Substitutions in a minibinder against a bacterial PhoU domain-containing protein

Target sequence: MAVLANSLADDFNNILTVILGASSLIDCDSKTPPELLMCVSLIRASAEHAASLSNRLVQICSISKHRKNSKRLKKCIG

Starting binder sequence: SPSIKEAKKILLKRLTKLIKALEKEGKKDLAKRAKKTKKKLDKFSEEDAKKFSGEGDEEIQKEIIRLIMEKMGEISLAIAFLVYVIEKLSQ

Folding the sequences together gives this model.
Amino acid sequence: MAVLANSLADDFNNILTVILGASSLIDCDSKTPPELLMCVSLIRASAEHAASLSNRLVQICSISKHRKNSKRLKKCIG
Amino acid sequence: SPSIKEAKKILLKRLTKLIKALEKEGKKDLAKRAKKTKKKLDKFSEEDAKKFSGEGDEEIQKEIIRLIMEKMGEISLAIAFLVYVIEKLSQ
């Protein structure tokens, strides 16, 4: 279960890598119109927010796994 | 109600547009990475998402599905902006 969640998170992070990589190439061009630079800024903000969602996804799946395993550790079932 | 199937459909469609834009711009390594990931996401289903919580609580399961849909939406939006920028700069 955690392995499957990590695989999906990796897939999302690969997409974010593509997005941020392409955005970086645009930023290196000093002749880029300001309105497009604003779009690039929004892309990065959205990508950062999506990255934090990946972390939250993995954390929630870990909590669910921990609850099942805590039958042996007693902590999450009580 | 909205579903992972609907969110995934939008994401995959926009990912296809991004791949084509990257290929046109000669960004083959980025396009290849995106293609590989698109194939993996295409196979991902709501049934797979439900397994993330294991035999867990329905509330945790619903939250996981909601987070996945939210993340697909954020990525889809970022891709739409990126395709727009790439196409504008190639004109």

The target is a bacterial PhoU domain-containing protein, or possibly one domain of it. The site is largely helical, with exposed hydrophobic residues such as L8, F12, I15, I19, I43 and L57 bordered by charged ones such as D11, R56 and R67. The 91-residue binder meets it mainly through its second and fourth helices.

All structures here, and all gains, losses and ties in binding, are computational estimates rather than measurements. Each round makes one substitution in the parent sequence, the best binder so far.

The first round tests V85A. Binder V85, in the fourth helix, rests against target I26, L36 and C39. The substitution is predicted to weaken binding greatly, and the variant has no reliable bound pose. Alanine is probably too small to reach all three residues. The parent is kept.

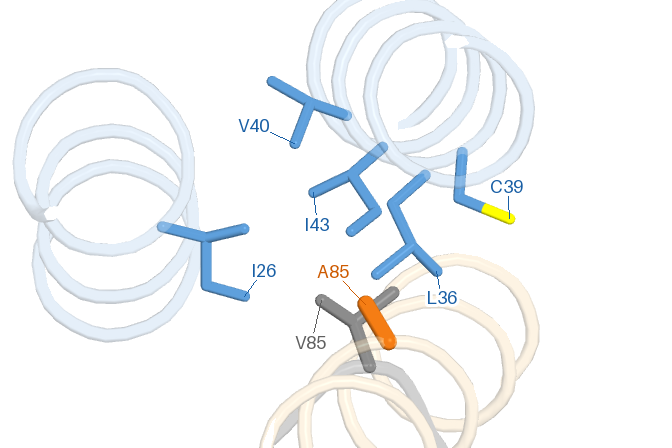
V85A beside target I26, L36, C39, V40 and I43, with the old side chain gray, the new one orange and target residues blue. Dashes in these pictures mark polar contacts in a single prediction; the text follows the consensus of the predictions, so the two can differ.

Next comes L18P, in the binder's first helix, where leucine only grazes target V18. Predicted binding weakens sharply, with no dependable model of the complex. Proline cannot donate a backbone hydrogen bond, so it likely disrupts the binder's own helix.

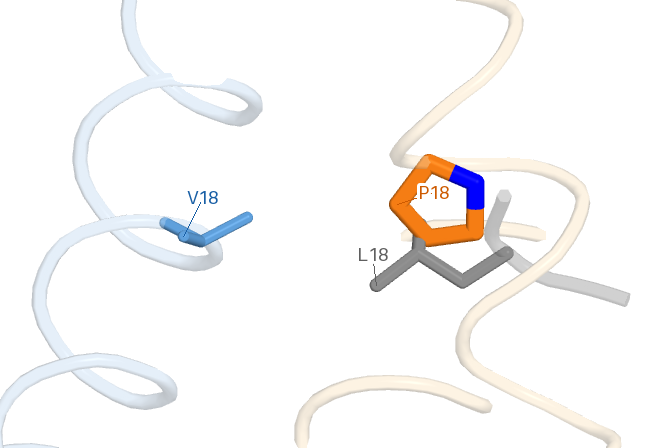
L18P near target V18.

I75M replaces a fourth-helix isoleucine that sits against target F12, I15 and L16. This is predicted to weaken binding severely, and the variant's placement is uncertain. Methionine is also hydrophobic, but its flexible chain may fill this spot less firmly than a stiffer one.

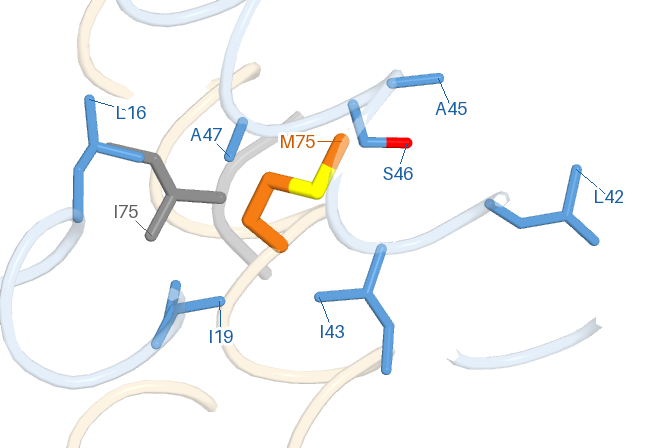
I75M superimposed on the parent's pose, near target L16, I19, I43 and S46.

I64L swaps one isomer for another where the fourth helix touches target I60. The model predicts weaker binding and settles on no trustworthy pose. Size and polarity are preserved, so shape may matter, though the contacts do not show how.

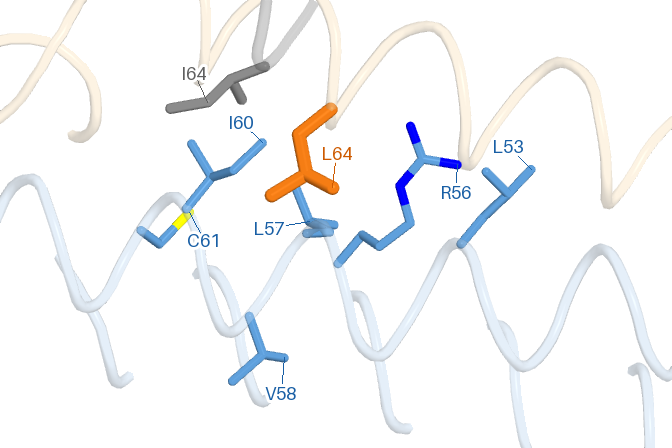
I64L superimposed on the parent's pose, near target L57, I60 and C61.

One turn along, L67A shortens a leucine lying against target R56 and I60. A large weakening of binding is predicted, again without a credible complex. Alanine presumably cannot cover the nonpolar surface of I60 and the arginine's stem.

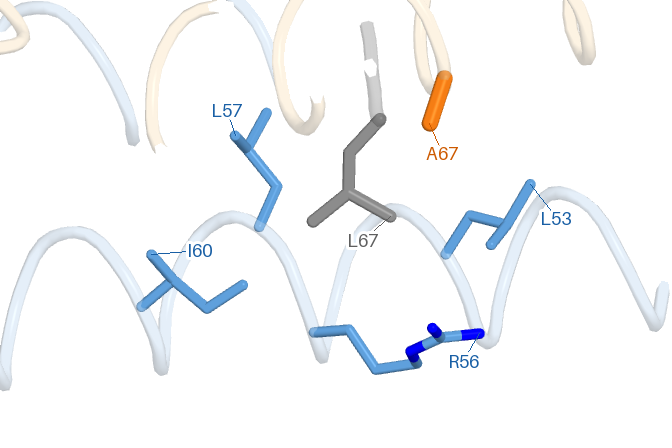
L67A superimposed on the parent's pose, with target L53, R56, L57 and I60.

L11N changes a first-helix leucine that has no persistent contact with the target. It is predicted to weaken binding, and the pose becomes unreliable. Asparagine is polar and favors helices less, so the cost may lie in the binder's fold.

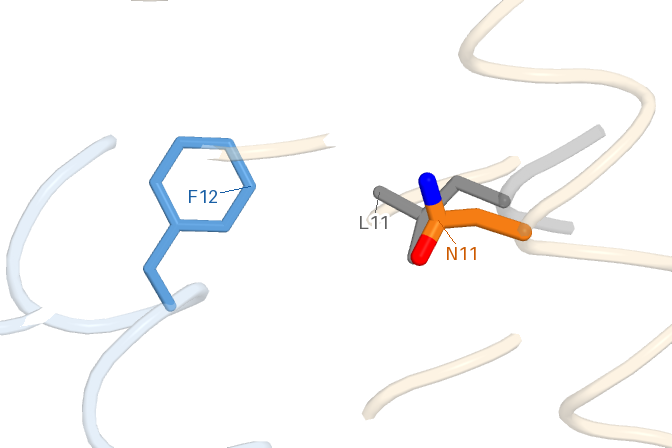
L11N near target F12.

In the second helix, L41H replaces a leucine touching target D11 and I15. Binding is expected to weaken markedly, and no clear arrangement emerges. A rigid, polar ring probably suits this partly hydrophobic patch less well than a nonpolar chain.

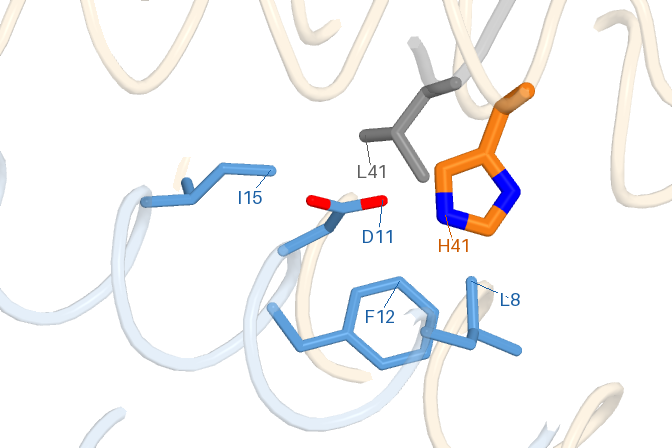
L41H superimposed on the parent's pose, with target L8, D11, F12 and I15.

E70H alters a fourth-helix glutamate that leans on target L53. The prediction is much weaker binding, with the pose unresolved. Losing a negative charge near target H49 and R56 could contribute, but the one known contact does not explain so large an effect.

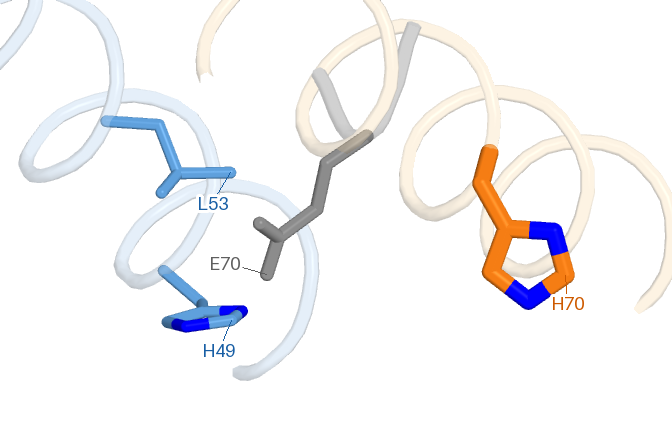
E70H superimposed on the parent's pose, with target H49 and L53.

K51R, in the third helix, replaces a lysine that brushes target M1 and L4. It is predicted to weaken binding and yields no convincing pose. The charge is unchanged, and such light contacts offer no explanation. The starting sequence remains the parent.

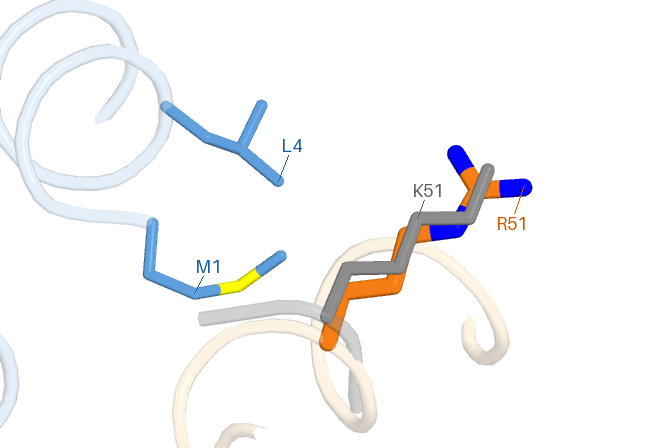
K51R near target M1 and L4.

G73Q adds a side chain at a fourth-helix glycine with no lasting target contact. This substitution is predicted to strengthen binding. Q73 makes no steady contact either, so the benefit is probably indirect: glutamine favors helices more than glycine and may stabilize the one carrying much of the interface. G73Q enters the parent sequence.

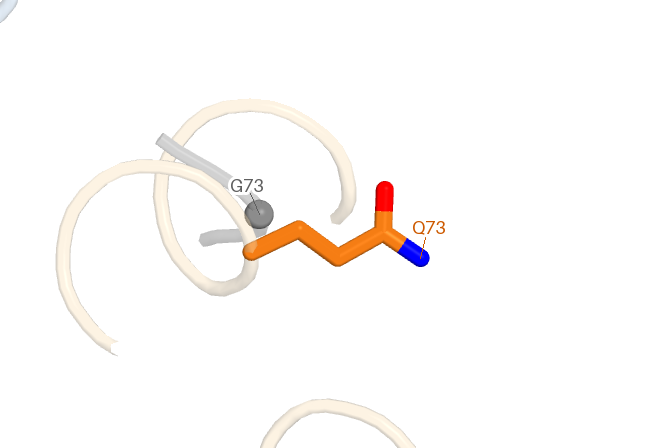
G73Q, with no target residue close enough to be drawn.

F81L replaces a fourth-helix phenylalanine resting on target I43. Predicted binding strengthens. Leucine keeps that contact, while binder I64 gains target L57 and binder Y84 loses target L36. The smaller side chain may let the helix seat better along its length. F81L is carried forward.

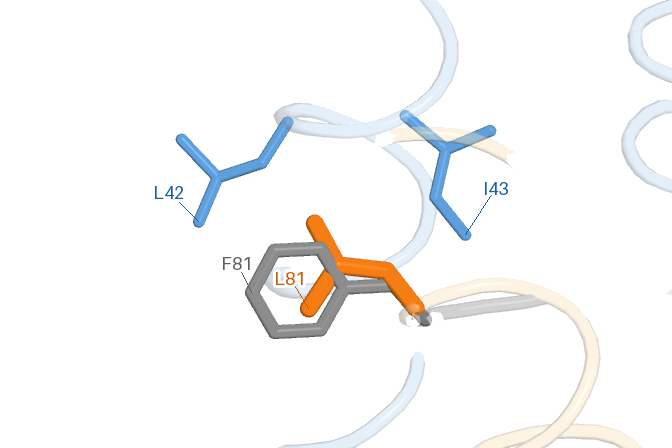
F81L with target L42 and I43.

T37I changes a second-helix threonine that, in this parent, touches target D11, N14 and I15. The calculation predicts weaker binding. Isoleucine keeps N14 and I15 but loses D11, and binder R33 loses its hydrogen bond to target N14 and its contacts with T17 and V18. A few contacts form along the fourth helix, yet this polar edge seems to prefer the smaller, polar threonine, which stays.

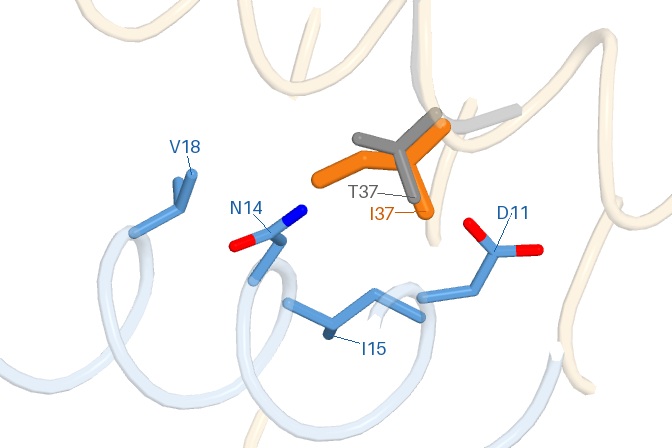
T37I with target D11, N14, I15 and V18.

I75F returns to the binder isoleucine on target F12, I15 and L16. Binding is predicted to stay about the same. Phenylalanine retains all three and adds target I19 and A50, but binder L30 trades target V18 and A22 for G21, and binder V85 loses target L36. The stiff ring appears to be tolerated where methionine is not, with gains offset by shifts elsewhere. The parent keeps I75.

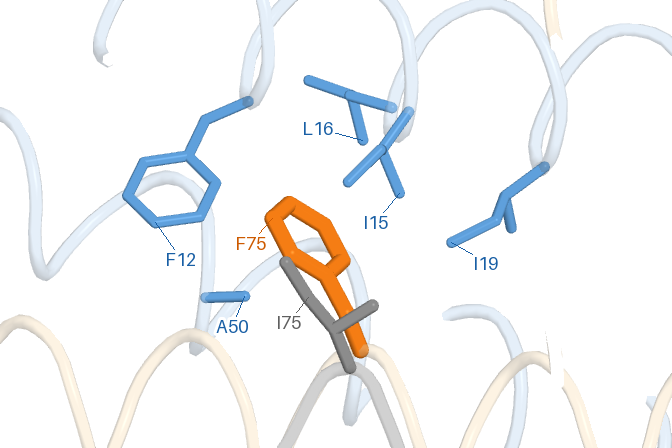
I75F with target F12, I15, L16, I19 and A50.

K71I replaces a fourth-helix lysine that touches target F12, A50 and L53 and forms hydrogen bonds to S54 and the A50 backbone. It is predicted to strengthen binding greatly. Isoleucine gives up both hydrogen bonds and sits against target F12, L53, S54 and L57. Binder L67 also gains target L53, while binder I60 loses target S64, and binder R66 no longer lies near the like-charged target R56. Burying a lysine among hydrophobic residues probably costs more than its hydrogen bonds repay. K71I joins the parent sequence.

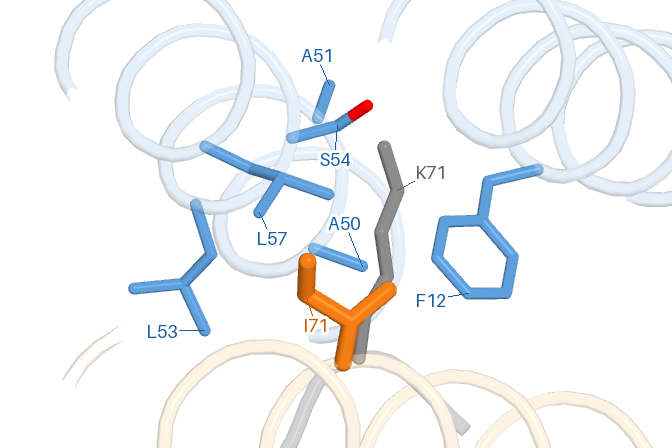
K71I with target F12, A50, L53, S54 and L57.

I64F enlarges a binder isoleucine that now contacts target L57, I60 and C61. Predicted binding is essentially unchanged. The ring keeps L57 and C61, leaves I60 and reaches L4 and A5, while binder F52 loses target A5 and L8. Among other small shifts, the two phenylalanines may be competing for one surface. Given the leucine result, hydrophobicity alone does not seem to decide the fit here. I64 is retained.

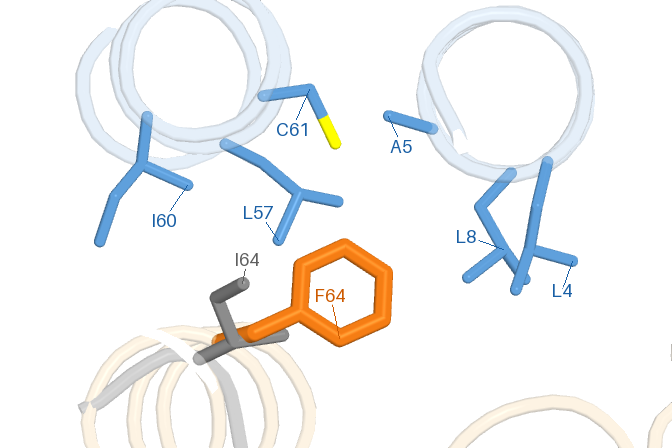
I64F with target L4, A5, L8, L57, I60 and C61.

A34S adds a hydroxyl to a second-helix alanine facing target V18. The predicted effect on binding is neutral. Serine only skims V18, while binder L41 settles more closely against target D11, F12 and I15, perhaps compensating. The parent is unchanged.

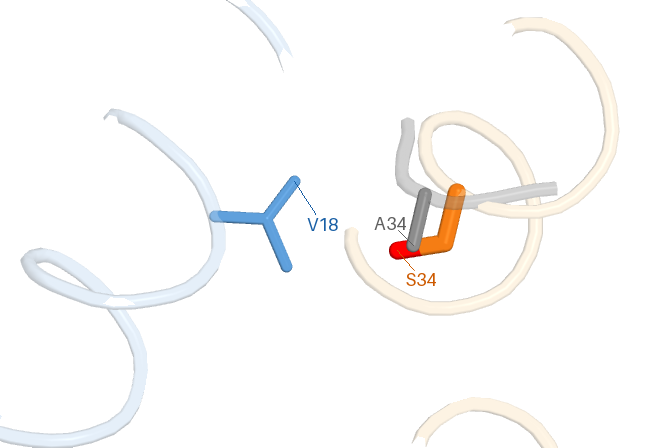
A34S beside target V18.

L41M replaces a binder leucine that, in the current parent, lightly touches target L8, D11, F12 and I15. No appreciable change in binding is predicted. Methionine makes firmer contact with L8, D11 and F12 but not I15. Unlike histidine, it preserves the nonpolar character this position seems to need. It is not adopted.

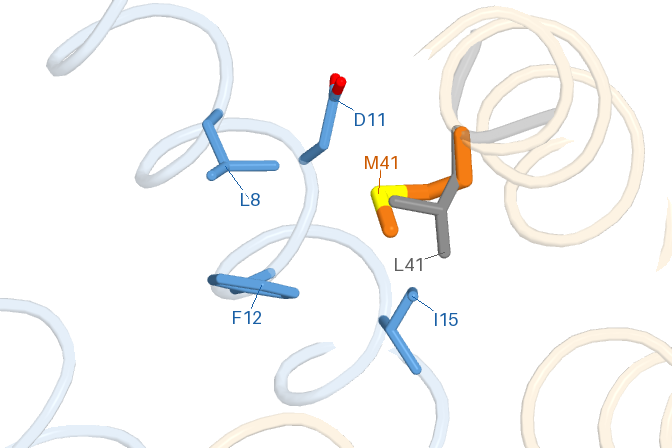
L41M with target L8, D11, F12 and I15.

The best design is K71I/G73Q/F81L, which is predicted to bind far more strongly than the starting binder and has a confidently modelled interface.

Final binder sequence: SPSIKEAKKILLKRLTKLIKALEKEGKKDLAKRAKKTKKKLDKFSEEDAKKFSGEGDEEIQKEIIRLIMEIMQEISLAIALLVYVIEKLSQ

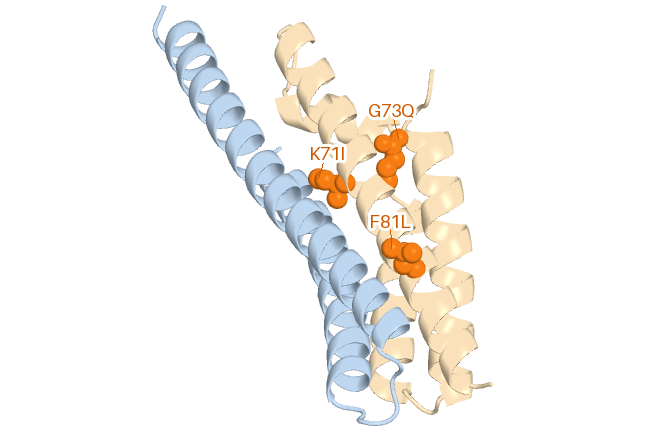
The final complex, with the target pale blue, the binder pale orange and the side chains of K71I/G73Q/F81L as orange spheres.

For this target, the predictions favor a stable helix with a continuous hydrophobic face. At its center, binder position 71 does best with a nonpolar side chain against target F12, L53 and L57, even at the expense of hydrogen bonds. Position 75 takes isoleucine or phenylalanine over target F12 and L16, and position 64 takes the same pair near target L57 and C61. L67 and V85 need more bulk than alanine, whereas leucine is preferred to phenylalanine at 81, beside target I43. On the second helix, position 41 accepts leucine or methionine. Away from the target, glutamine is favored over glycine at 73.

The modelled rim is polar: binder R33 and T37 meet target N14, binder E74 forms a hydrogen bond with target H49, and binder K40, D57 and E63 form salt bridges with target D11, R67 and R56, respectively. The predictions argue against isoleucine at 37, histidine at 41 or 70, and proline or asparagine in place of the first-helix leucines tested. They also caution against assuming that a similar side chain is safe, since I75M, I64L and K51R are all predicted to weaken binding.